# Nanobody designs against a SnoaL-like protein

The target is a SnoaL-like domain-containing protein from Sorangium cellulosum.

Target sequence: MDVKEPHQMNAIFADAFNAGDLDRIMALYEPGAVLAPAPGQRAAGAPAIREAIGALLALRGRMASKNNYCMQAGDIALLQGEWRLSFVGPDGEEVTETARSAEVVRRQPDGTWRYVLDHPAGDDTPR

Starting nanobody, numbered sequentially along the chain: QVQLQESGGGLVQAGGSLRLSCAASGNPFIWYFEGWYRQAPGKEREFVAAIFLFETVFYADSVKGRFTISRDNAKNTVYLQMNSLKPEDTAVYYCASTADDYWGQGTQVTVSS

Folding the sequences together gives this model.
């Protein structure tokens, strides 16, 4: 699914996540993108991002995500998403995690958009 | 290519304390579904404690109130503080990352009565 509008990126990510479709998720990132999944952690480039997303999919959770704002300047947009992830913990109890993300996305030559920077806990200070 | 190394095990008298560390290479803690598990001789490996996304923590009932899991992302290290130890806590303790895809070698904890 090609993303034609930048404000749609985080919802389309969540749809691909809920489908367990790692290849579809990876298509949302530029090959040189950087994912910052937690303070002090970086996954730079497609192989590292694939490993990180695969680890998240292994929770077998369900994601809900909405975009709070989209600030576009030409081929670049800054997004804030608000997302939650629900999954079954080791004791069989349901766990729900929530976060407010920050993302930079870029328009590609074919008019679709991809993540350049993805900071899932975007209201936290990077280290 | 993730490597986990547990440390901090040893022999302690009942009522004592130990702190286990799990140091990681690579990025095994990306989303931090990080678990401590233990296995006593002749028993199945059992869950001890986990720290999830954004610092949500879970504990097995047998250790609640006595054990505390924490992490230091700058050091790629997860800790298990074990207080009020009992002989039934005797086991090899393992750390695991991301739905048990990566396991350490284990560290022995022995609690004498």

All structures and binding effects here are computed, not measured in a laboratory.

## Design 1

Q: Is predicted binding lower or higher after changing binder phenylalanine 54 to glycine?

A: Neither; it is essentially the same, so the starting design remains the current lead. Glycine gives up the ring's packing against target Trp83, Glu97, Ala99 and Ala121, while binder Phe52 picks up target Leu59. The ring appears dispensable.

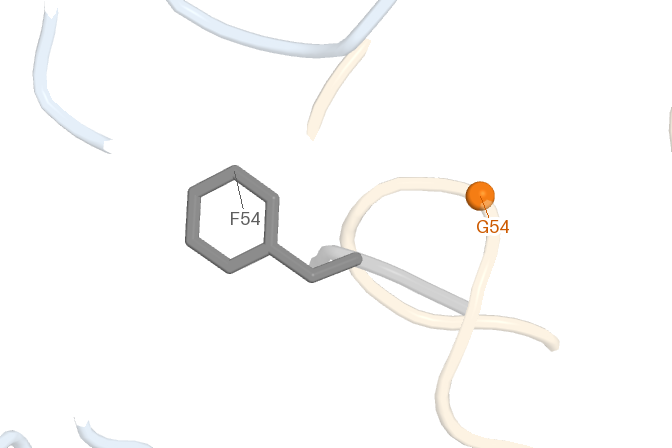
Phenylalanine 54 to glycine, overlaid on the new pose, with the old side chain gray, the new orange, and no target residue (blue in other close-ups) near enough to draw. Each close-up shows one of several predicted models, with close polar atoms joined by dashes; only those that persist from model to model count as bonds in the text.

## Design 2

Q: With binder isoleucine 30 to serine and phenylalanine 54 to asparagine, would the modelled grip be firmer?

A: No, less firm, and both are dropped. Ile30 had no steady target contact, and the variant cannot be placed reliably. Since glycine was tolerated at 54, losing the ring alone is an unlikely explanation.

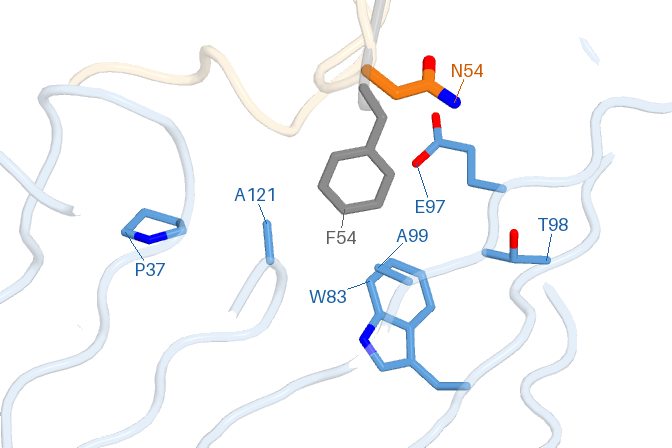
Phenylalanine 54 to asparagine, with target Trp83, Glu97 and Ala121.

## Design 3

Q: If the binder carried asparagine 27 to tryptophan, leucine 53 to glutamine and threonine 56 to tyrosine, would predicted binding strengthen?

A: No, it would weaken, so the lead stays. In CDR2, Leu53 lay against target Glu97 and Thr56 hydrogen-bonded to it; Asn27 had no steady partner. Disturbing the Glu97 contacts may matter, but the new pose is too uncertain to tell.

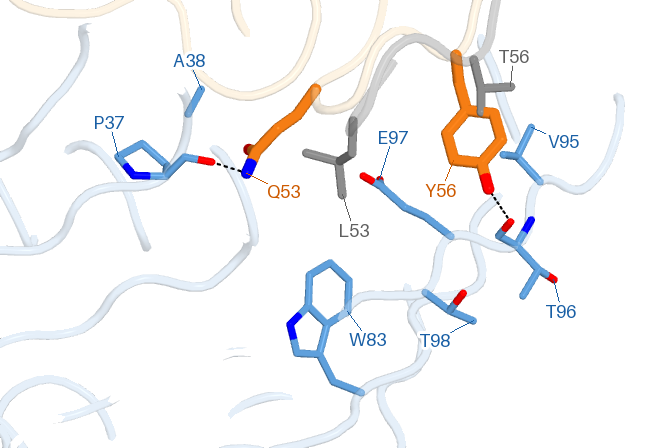
Leucine 53 to glutamine and threonine 56 to tyrosine, near target Val95 and Glu97.

## Design 4

Q: Do binder tyrosine 59 to tryptophan and tyrosine 102 to lysine leave the target more firmly bound in the model?

A: No, about as firmly, and neither is kept. Neither position steadily touches the target before or after, which probably explains the indifference.

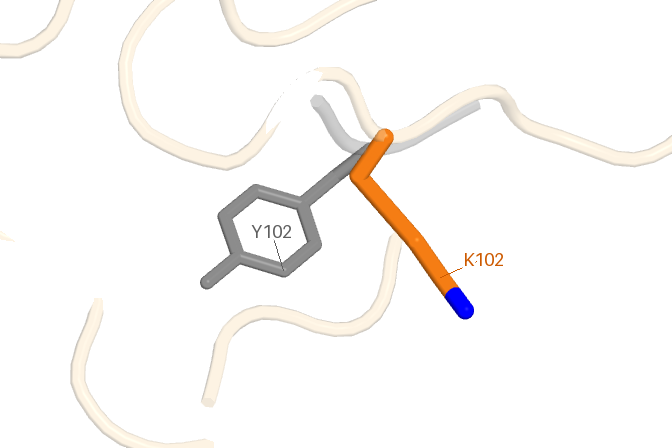
Tyrosine 102 to lysine, overlaid on the new pose, with no target residue close enough to show.

## Design 5

Q: Rank binder phenylalanine 54 to methionine plus alanine 99 to tyrosine against the current lead: which is predicted to bind more strongly?

A: The variant, which becomes the lead. Flexible Met54 keeps contact with target Trp83, Glu97 and Ala121, and the backbones of binder residues 53 and 54 now hydrogen-bond to Glu97. In CDR3, Ala99 only grazed target Ala58, whereas the larger Tyr99 reaches target Leu59. Either substitution could contribute.

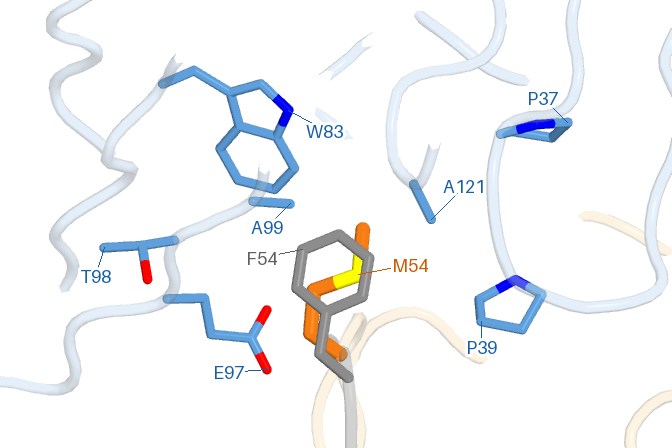
Phenylalanine 54 to methionine, with target Trp83, Glu97 and Ala121.

## Design 6

Q: Does computed binding fall or rise after binder asparagine 27 to glutamate and leucine 53 to isoleucine?

A: Neither appreciably; the lead stands. In the lead, Asn27 hydrogen-bonds to target Glu51, while Glu27 puts a like charge beside it. Ile53 trades target Ala38 for Leu59 and keeps the backbone bond to Glu97. Binder Phe29 also loses packing, yet these changes have little net effect.

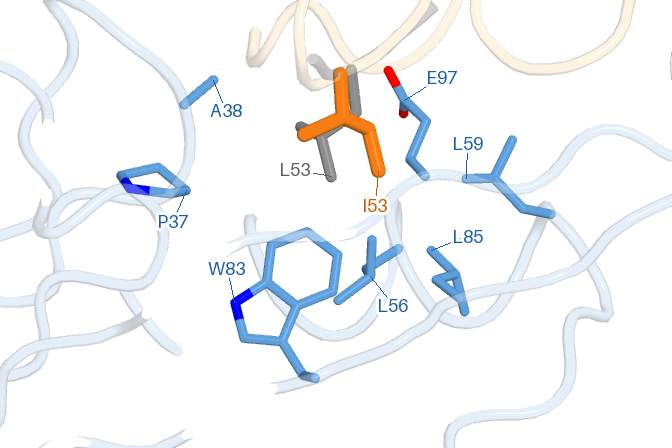
Leucine 53 to isoleucine, among target Ala38, Leu59 and Glu97.

## Design 7

Q: With binder tyrosine 99 to leucine, would the target be expected to be held more firmly?

A: No, about as firmly, so Tyr99 stays. Both side chains rest on target Leu59, suggesting that this contact needs hydrophobic surface but not an aromatic ring.

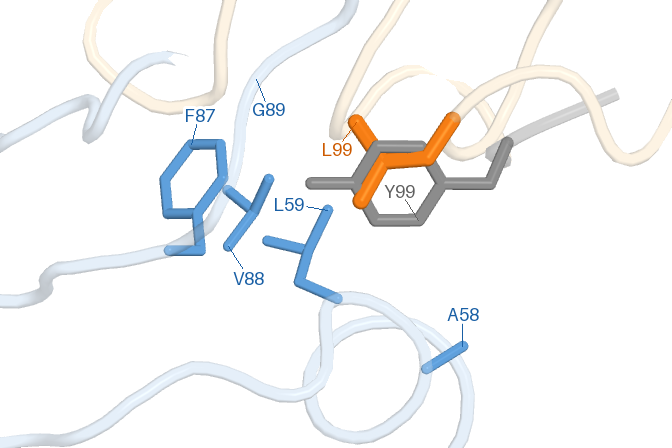
Tyrosine 99 to leucine, beside target Ala58 and Leu59.

## Design 8

Q: If the binder carried phenylalanine 29 to tyrosine, tyrosine 32 to valine and phenylalanine 58 to threonine, would modelled binding get stronger?

A: Yes, and all three are carried forward. In CDR1, residue 29 leaves a patch including target Pro37 and Ala48 to lie against Glu51 and Ala55, hydrogen-bonding to Glu51. Val32 gives up tyrosine's bond to the target Ala52 backbone but sits on Ala55, Leu56 and Leu59, a nonpolar helix face that plausibly suits it. Thr58 largely loses the packing on target Val95. No single substitution can be credited.

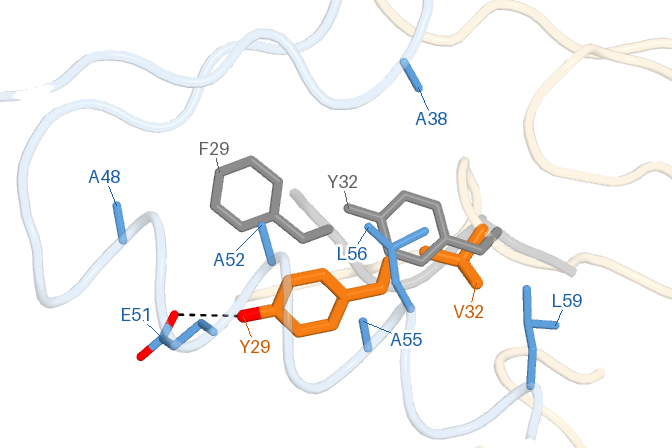
Phenylalanine 29 to tyrosine and tyrosine 32 to valine, along target Glu51, Ala55, Leu56 and Leu59.

## Design 9

Q: Do binder tyrosine 29 to tryptophan and phenylalanine 52 to methionine give a firmer predicted hold than the current lead?

A: No, a less firm one; both are discarded. Trp29 shifts toward target Arg42 and Ala43, losing the hydrogen bond to Glu51. Met52 meets the same target residues as phenylalanine: Phe87, Pro90 and Val95. Binder Thr56 also loses its backbone bond to target Glu97, so the cause is ambiguous.

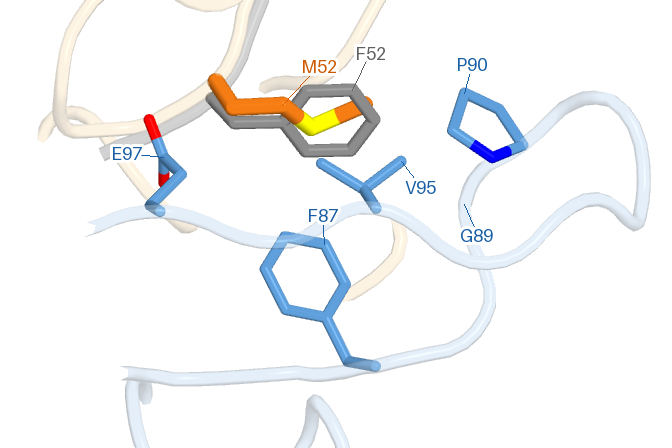
Phenylalanine 52 to methionine, with target Phe87, Pro90 and Val95.

## Design 10

Q: Which binds more strongly in the model, the current lead or a binder with tyrosine 29 to glutamine and threonine 98 to valine?

A: They look equivalent, and the lead is retained. Gln29 leaves target Glu51 and Ala55 and merely brushes Gln41 and Arg42. Val98 loses threonine's faint contact with the target helix. The bond to Glu51 therefore seems optional.

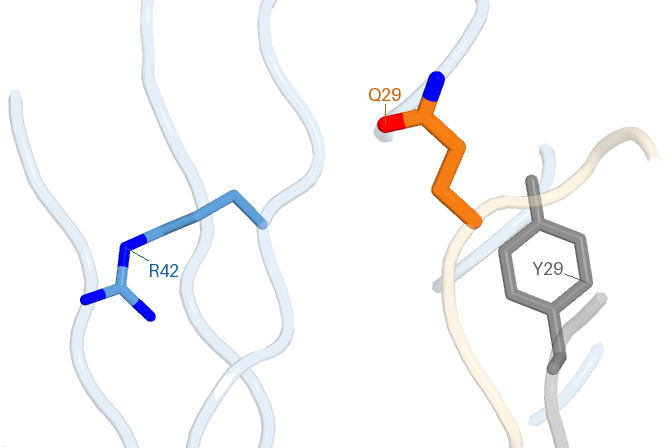
Tyrosine 29 to glutamine, overlaid on the new pose, near target Arg42.

## Design 11

Q: Is expected binding lower or higher after binder valine 32 to histidine and threonine 56 to leucine?

A: Much lower; neither is adopted. His32 loses valine's seat on target Ala55, Leu56 and Leu59. Leu56 of the binder still touches target Glu97 but has no hydroxyl, and both side-chain and backbone hydrogen bonds disappear. Binder Tyr29 and Trp31 lose contacts too. Weakening both loops together probably explains the large drop.

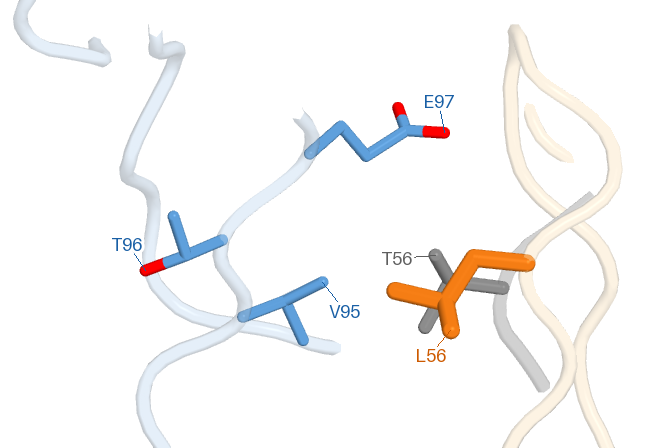
Threonine 56 to leucine, beside target Val95, Thr96 and Glu97.

## Design 12

Q: With binder leucine 53 to methionine and threonine 58 to lysine, would the computed grip tighten?

A: No, it stays about the same, as does the lead. Met53 swaps target Ala38 for Trp83 while keeping Leu56 and the backbone bond to Glu97. Where Thr58 hardly made contact, Lys58 packs against target Val95 and forms a salt bridge with Asp91. Such bridges often yield little when exposed to water, which may apply here.

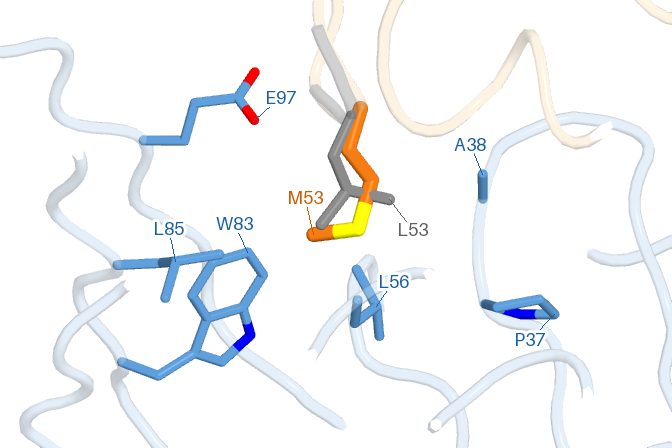
Leucine 53 to methionine, among target Ala38, Leu56, Trp83 and Glu97.

## Design 13

Q: If the binder carried phenylalanine 52 to proline, leucine 53 to valine and threonine 58 to glutamine, would predicted binding strengthen?

A: No, it would weaken sharply, and the set is rejected. No trustworthy pose emerges. Phe52 covered target Phe87, Pro90 and Val95, Leu53 bonded to Glu97 through its backbone, and Thr58 was peripheral. Proline removes the ring and restricts the backbone, so it may distort CDR2, though it is not tested alone.

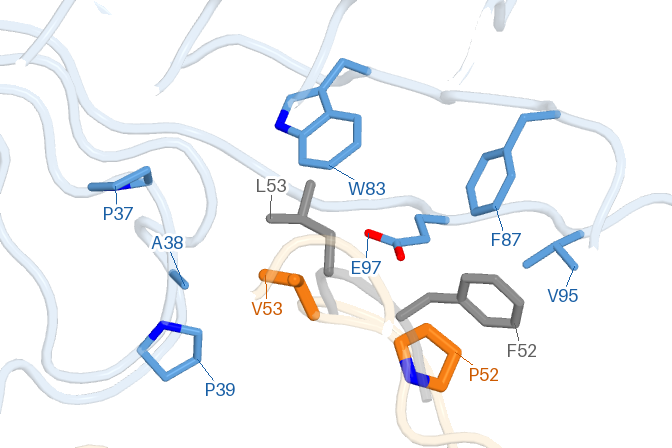
Phenylalanine 52 to proline and leucine 53 to valine, near target Phe87, Val95 and Glu97.

## Design 14

Q: Does binder methionine 54 to phenylalanine leave the target more firmly bound in the prediction?

A: No, less firmly, so Met54 remains. The ring adds contacts with target Pro39, Ala99 and Pro120, but binder Tyr29 loses target Glu51 and Ala55, and binder Trp31 loses target Ala52. The rigid ring may gain local packing at the expense of CDR1's fit.

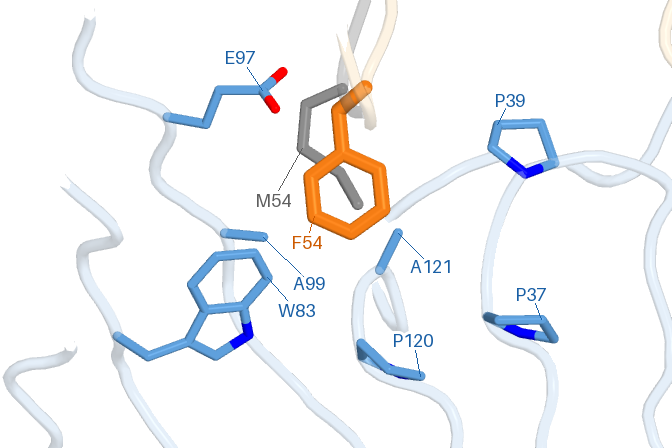
Methionine 54 to phenylalanine, with target Pro39, Trp83, Glu97 and Pro120.

## Design 15

Q: Rank binder phenylalanine 33 to glutamate against the current lead: which has the stronger modelled binding?

A: The variant, which takes over as lead. Phe33 leaned on target Pro90, whereas Glu33 only skims Pro90 and Leu59. The gain belongs to this substitution, but the contacts do not explain it.

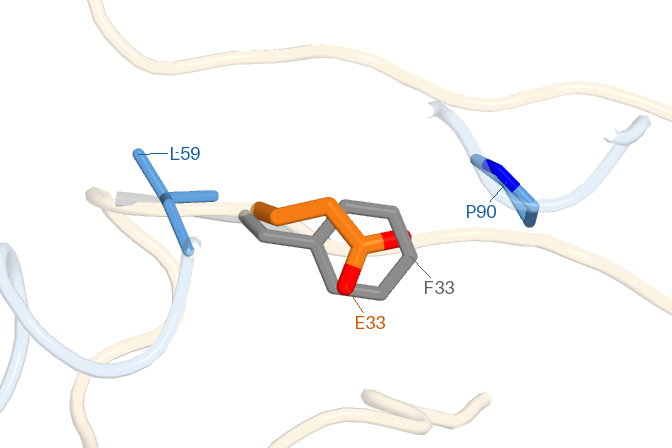
Phenylalanine 33 to glutamate, near target Leu59 and Pro90.

## Design 16

Q: Is predicted binding lower or higher after binder phenylalanine 52 to tyrosine and tyrosine 99 to isoleucine?

A: Higher, and both join the lead. Tyr52 preserves the ring's packing on target Phe87, Gly89, Pro90 and Val95. Ile99 keeps target Ala58 but loses Leu59 and tyrosine's hydrogen bond to the Val88 backbone. These contacts offer no clear reason for the gain.

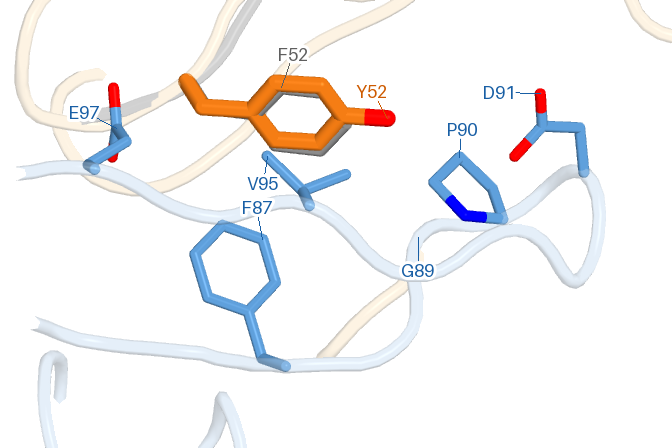
Phenylalanine 52 to tyrosine, against target Phe87, Gly89, Pro90 and Val95.

## Design 17

Q: With binder isoleucine 30 to threonine and aspartate 100 to glycine, would the expected hold be firmer?

A: Yes, firmer, making this the current lead. Neither position has a steady target contact before or after, while binder Leu53 shifts from target Ala38 to Glu97. The effect may be indirect, perhaps through loop shape or removal of a charge.

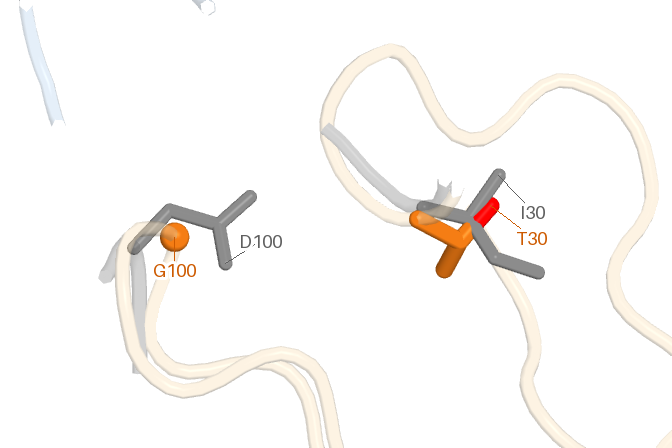
Isoleucine 30 to threonine and aspartate 100 to glycine, with no target residue near enough to draw.

## Design 18

Q: If the binder carried tyrosine 52 to phenylalanine and isoleucine 99 to tyrosine, would computed binding get stronger?

A: No, it would weaken, so the lead is unchanged. Phe52 packs much as Tyr52 does. Tyr99 regains the bond to the target Val88 backbone but loses Ala58, which Ile99 touches along with Leu59 in this lead. This reversal supports the pairing from design 16 without separating its members.

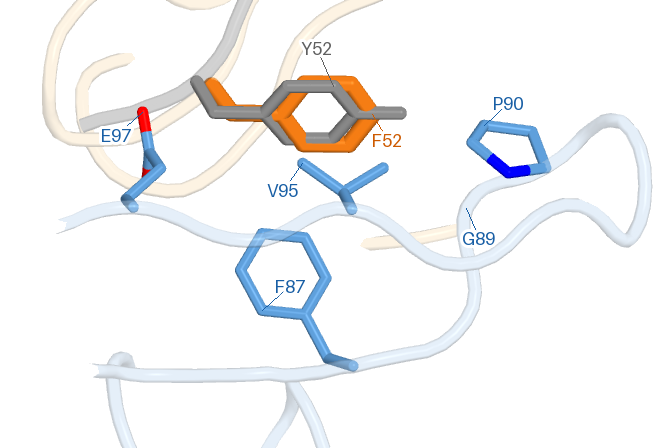
Tyrosine 52 to phenylalanine, with target Phe87, Gly89, Pro90 and Val95.

## What the target favors

Design 17 is the overall best, with a confidently modelled interface and far stronger predicted binding than the start.

Final sequence: QVQLQESGGGLVQAGGSLRLSCAASGNPYTWVEEGWYRQAPGKEREFVAAIYLMETVTYADSVKGRFTISRDNAKNTVYLQMNSLKPEDTAVYYCASTIGDYWGQGTQVTVSS

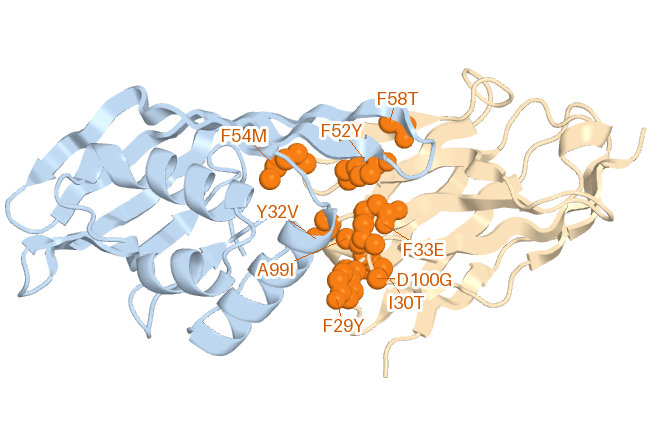
The final complex, with the target pale blue, the binder pale orange and side chains that differ from the start as orange spheres.

The predictions favor nonpolar cover for the target helix bearing Ala55, Leu56, Ala58 and Leu59, supplied by binder Tyr29, Trp31, compact Val32 and Ile99. Trp31, never varied, also reaches target Pro37 and Ala38.

At target Glu97, they favor hydrogen bonds from the CDR2 backbone and binder Thr56. Nearby, they favor a hydrophobic binder residue 53 and methionine over phenylalanine at 54, beside target Trp83. An aromatic binder residue 52, tyrosine in the best design, covers target Phe87, Pro90 and Val95. Glutamate is preferred to phenylalanine at binder position 33.

The combinations to avoid most, by prediction, are histidine 32 with leucine 56, and proline 52 with valine 53 and glutamine 58. Extra contacts alone, whether a salt bridge to target Asp91 or a ring at binder position 54, do not ensure a predicted gain.